Designing a minibinder against a Mesorhizobium DUF4406 protein

The target is a DUF4406 domain-containing protein from an unclassified Mesorhizobium.

Target sequence: MDAKVIYLAGPMRGYPEFNYPAFINAAHKLRLAGFMVLNPAEVNHHSSGIRACMTVDMAMICQQAEGIVLLPGWEGSSGARAEVALAECIGIPVKLISEVL

Starting binder sequence: SIDFIFRNLLQSLLGSMKVLKKRSPPKDQKIIRKAEKKVEKIMKGEETAEEVLEIIREIRELMEQVEGVYPLIFESIDELEKMVEEELAQ

All structures and binding effects described here are computational predictions, not experimental measurements.

Carrying Y70H, the binder is predicted to bind far worse than the starting design, which serves as the reference. Binder Y70 lies in a loop and rests against target I24. With histidine there, the model finds no reliable placement for the binder. The smaller, more polar ring may be a poor cover for the nonpolar isoleucine, and tyrosine is kept.

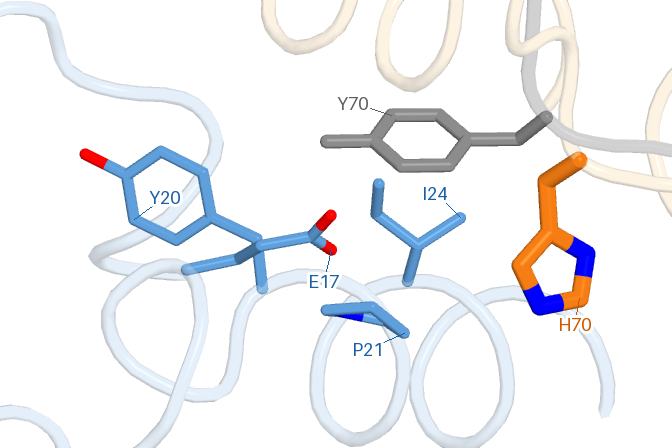
Y70H near target E17, Y20, P21 and I24, with the old side chain in gray, the new one in orange and target residues in blue. These views use one predicted model apiece and draw its polar contacts as dashes; only those that persist from model to model count as bonds in the text.

The substitution Q11E is predicted to be roughly neutral. Position 11, in the binder's first helix, only grazes target R31 as either glutamine or glutamate. A negative charge might seem a natural partner for arginine, but no salt bridge appears in the model. The reference is unchanged.

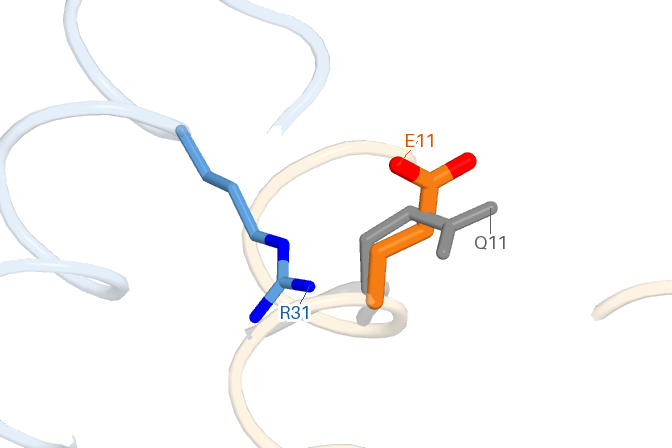
Q11E beside target R31.

If the binder is given L72F, it is expected to bind much less strongly. Binder L72, in the fourth helix, fits against target I24 and H28. In the mutant the binder shifts, and F72 lies against target L38, N39, E42, V43 and M60, with a backbone hydrogen bond to Q64. Binder N8 loses its hold on target R31, and binder S12 its hydrogen bond to target H28. The ring is probably too bulky for the original site, so leucine stays.

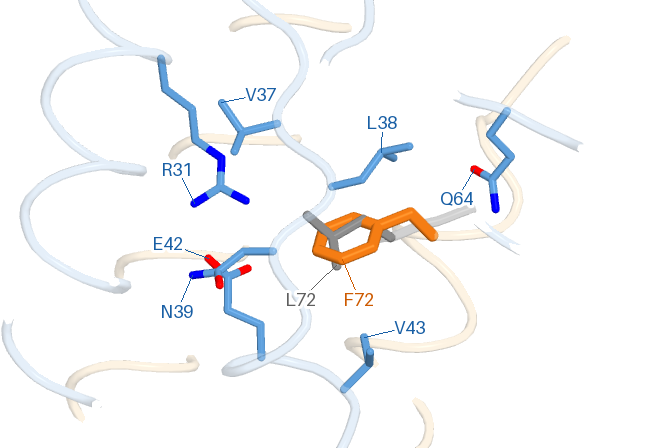
L72F with target R31, V37, L38, N39, E42, V43 and Q64, the old binder laid onto the new pose.

Following F4Y, V19I and L72M together, the complex shows impaired binding in the prediction. Binder Y4 keeps the phenylalanine's contact with target G34, adds a hydrogen bond to its backbone and reaches target K4. Binder I19 and M72 keep the partners of the residues they replace, and binder I5 now meets target L32. However, the hydrogen bonds from binder S12 to target H28 and from binder K22 to the target E42 backbone disappear. No single substitution can be blamed, and none is retained.

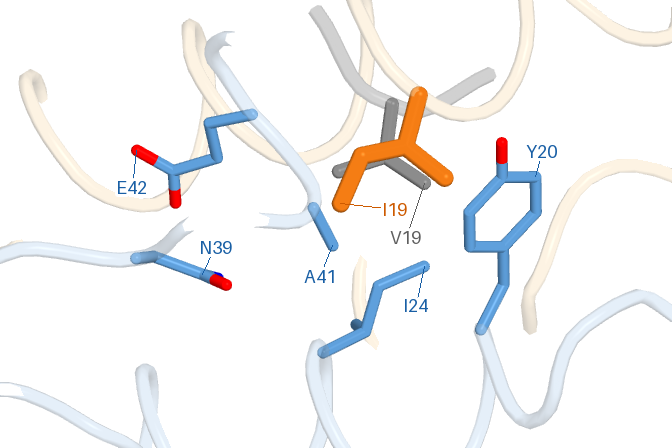
V19I among target Y20, I24, N39, A41 and E42.

With L72I alone, the binder is predicted to bind worse than the reference. Isoleucine still touches target I24 and H28, while binder K22 loses its hydrogen bond to the target E42 backbone. The contacts do not clearly explain the decline. Isoleucine branches closer to the main chain than leucine and may fit this helical site less well. It is not adopted.

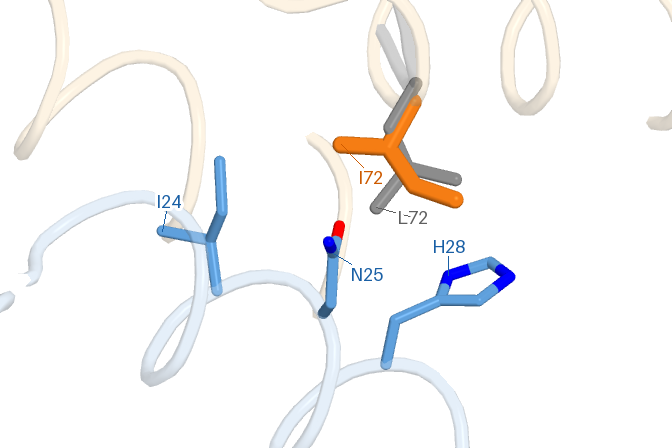
L72I beside target I24, N25 and H28.

The S12A mutant is probably a far worse binder, according to the prediction. Binder S12, in the first helix, both touches target H28 and forms a hydrogen bond to it. Alanine lies against target H28 and R31 but cannot make that bond. Since the two side chains differ only by a hydroxyl, this polar link appears to be important, and serine stays.

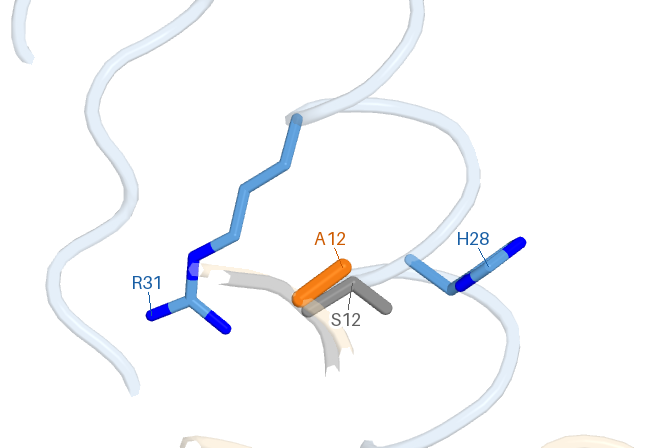
S12A next to target H28 and R31.

If G15M is introduced, the binder is expected to hold the target much less strongly. Binder G15, in the first helix, makes only glancing contact with target R31 and E42, yet the methionine mutant yields no trustworthy complex. Glycine may be useful because it leaves room for the helix to approach the target, so it is kept.

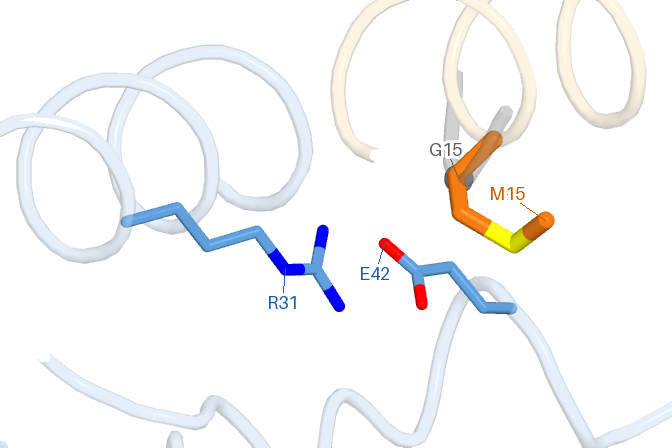
G15M near target R31 and E42.

After L9E, the modelled complex shows greatly impaired binding. Binder L9 makes a hydrophobic contact from the first helix to target L32. Glutamate only brushes target H28 and L32, and the hydrogen bond from binder K22 to target E42 is lost. A carboxylate is costly to strip of water and offers little to a leucine, which likely explains the result. The reference stands.

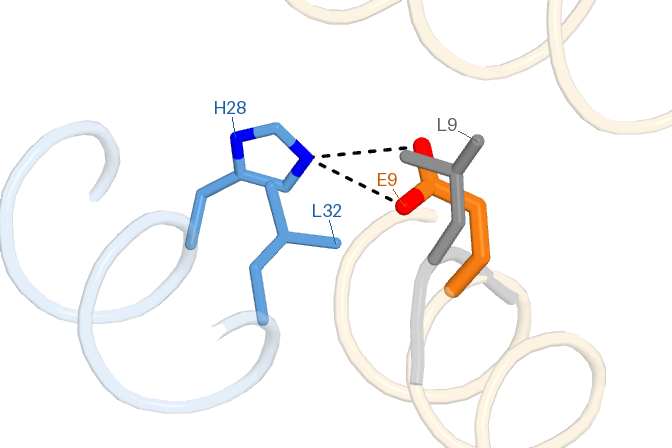
L9E near target H28 and L32.

Carrying F4Y, N8Q and V19S, the binder is predicted to bind far worse than the reference. All three sites lie in its first helix, where F4 meets target G34, N8 hydrogen-bonds to the target R31 backbone, and V19 nestles among target Y20, I24, A41 and E42. The mutant cannot be placed reliably. A longer amide or a polar residue in a largely nonpolar site could be responsible, but the effects cannot be separated, and the set is dropped.

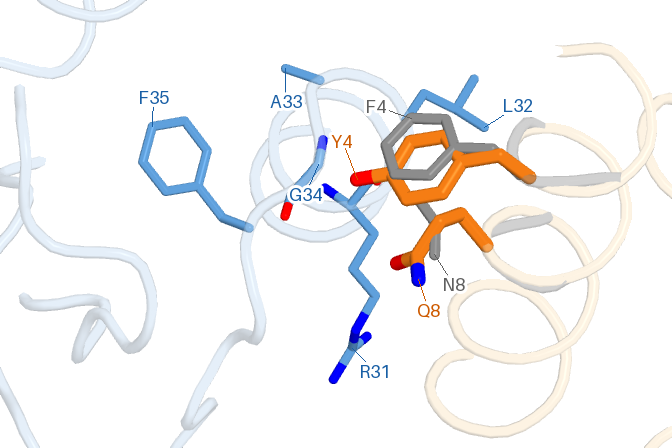
N8Q and F4Y with target R31, L32, A33, G34 and F35, the mutant laid onto the earlier design's pose.

K22Y is likely to make a worse binder, by the computed result. From the first helix, binder K22 lies along target loop residues N44 and H45, hydrogen-bonds to the target E42 backbone and uses its own backbone to bond to H45. Tyrosine touches target V43 and H45 but makes neither hydrogen bond. A flexible chain with a charged tip seems better suited to this polar loop than a rigid ring, and lysine remains.

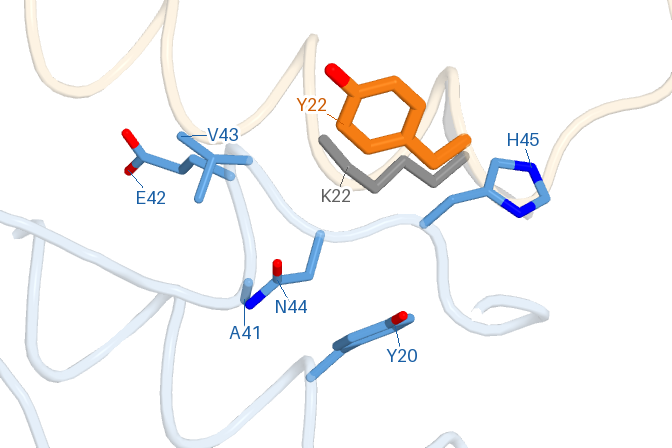
K22Y with target Y20, A41, E42, V43, N44 and H45.

If the binder receives V19A, it is predicted to bind much less strongly. Valine fills the space among target Y20, I24, A41 and E42, and with alanine no dependable complex emerges. Removing two methyl groups probably leaves this site underfilled. The same reasoning could apply to the earlier mutant containing V19S. Valine is retained.

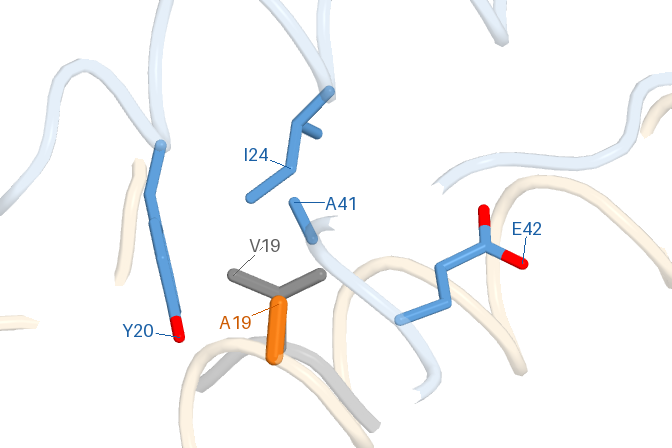
V19A among target Y20, I24, A41 and E42.

Following S16Q, R23V and S76T, the complex shows improved binding in the prediction. In the binder's first helix, S16 hardly reaches target I24, whereas the longer Q16 lies against it and hydrogen-bonds to target H28. Binder V23 keeps the arginine's contact with target Y20, using a compact nonpolar side chain. In the fourth helix, threonine's extra methyl group may be what turns a faint contact with target H28 into a firm one.

Elsewhere, binder N8 gains a hydrogen bond to the target F35 backbone, binder K22 meets target Y20, and binder L72 reaches target N25. The bond from binder K22 to target E42 is lost, so it is evidently dispensable here. Credit belongs to the three substitutions as a group, and this mutant becomes the reference.

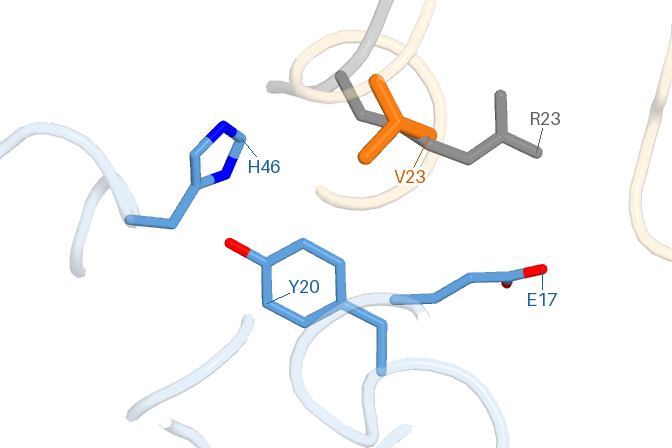
R23V near target E17, Y20 and H46.

With T76Q added, the binder is predicted to bind far worse than the new reference. Binder Q76 keeps the threonine's contact with target H28 and adds a hydrogen bond to it, but binder Q16 and E79 both lose theirs to that histidine. An imidazole ring can serve only a limited number of partners, and the longer side chain may displace better-placed ones. Threonine stays.

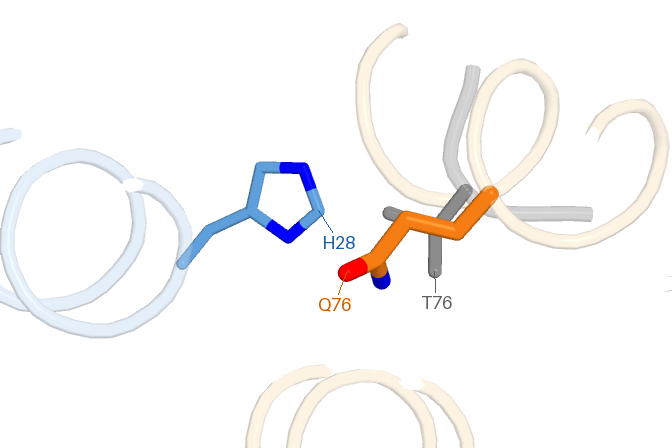
T76Q beside target H28.

The prediction marks L72N as probably a far worse binder. Binder L72 now spans target I24, N25 and H28, while asparagine touches only I24. Hydrogen bonds from binder N8 to target F35 and from binder E79 to target H28 also vanish. Together with the other substitutions at position 72, this suggests that both leucine's shape and its nonpolar character matter. The reference is unchanged.

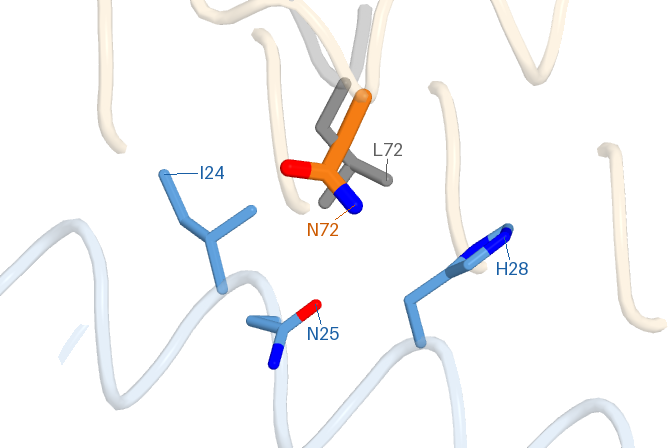
L72N beside target I24, N25 and H28.

If the binder is given L9I, it is expected to bind more strongly. Isoleucine preserves the hydrophobic contact with target L32 that glutamate largely gave up. No new contact appears, and binder Q16 loses its hydrogen bond to target H28, so the contacts do not account for the gain. A subtly better fit is one possibility. This mutant becomes the reference.

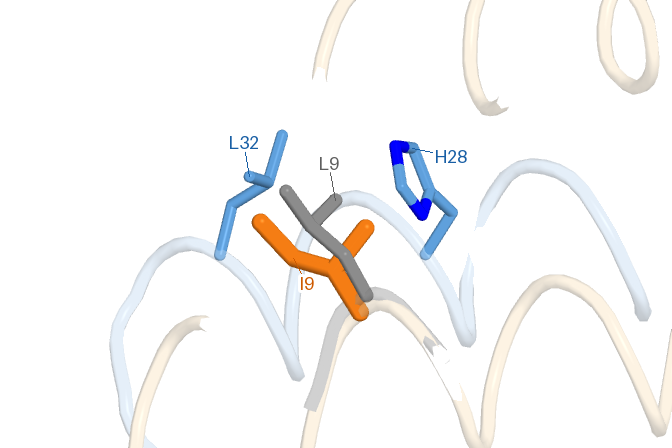
L9I near target H28 and L32.

After S12N, K18R and Y70A, predicted binding is greatly impaired. In the reference, binder S12 hydrogen-bonds to target H28, binder K18 in the same helix scarcely reaches target E42, and binder Y70 covers target I24. The mutant has no credible bound position. Positions 12 and 70 have each proved sensitive alone, making them plausible causes, but this combination isolates neither. It is not carried forward.

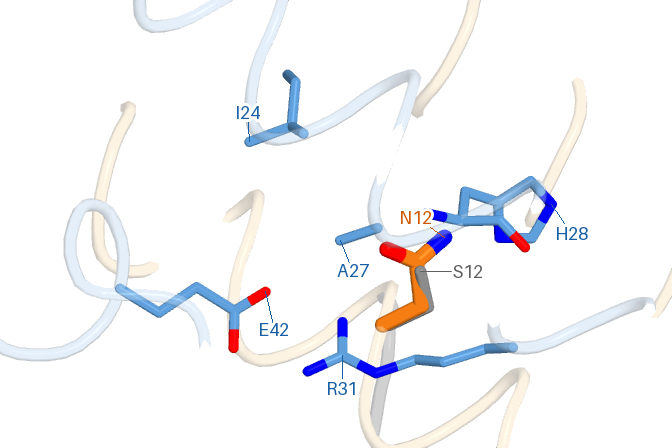
S12N with target I24, A27, H28, R31 and E42, the mutant laid onto the earlier design's pose.

The best design overall carries L9I, S16Q, R23V and S76T. It is predicted to bind far better than the starting design, and its interface is modelled with confidence.

Final binder sequence: SIDFIFRNILQSLLGQMKVLKKVSPPKDQKIIRKAEKKVEKIMKGEETAEEVLEIIREIRELMEQVEGVYPLIFETIDELEKMVEEELAQ

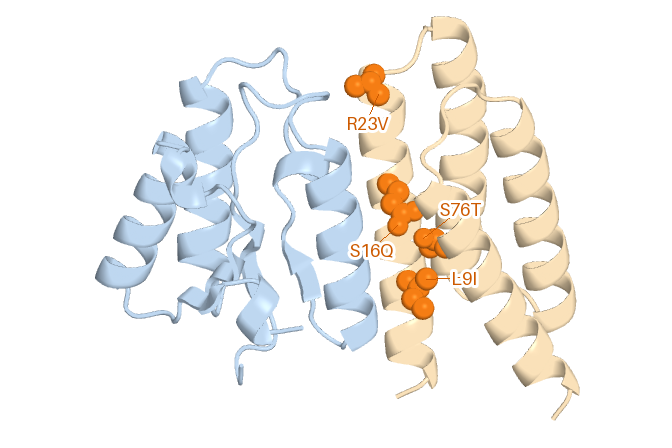
The whole final complex, with the target in pale blue, the binder in pale orange and side chains that differ from the start as orange spheres.

The predictions favor a binder that covers the target's Y20, I24 and L32 with well-fitted hydrophobic side chains. On the binder, this means isoleucine at 9 against target L32, valine at 19 between target Y20 and I24, and tyrosine at 70 and leucine at 72 over target I24. Binder Q16, V23 and T76, favored as a set, lie against target I24, Y20 and H28 respectively, and binder F4 meets target G34 and M36.

The preferred polar contacts are specific. Target H28 takes hydrogen bonds from binder S12 and E79, binder N8 bonds to the backbone of target R31 and F35, and binder K22 to that of target A41 and N44. The predictions disfavor a negative charge at binder position 9, loss of the hydroxyl at 12, bulk at 15, a smaller residue at 19 or 70, an aromatic ring at 22, and the tested replacements for leucine at 72. They also warn against crowding target H28 with glutamine at 76, since a new hydrogen bond can come at the expense of existing ones.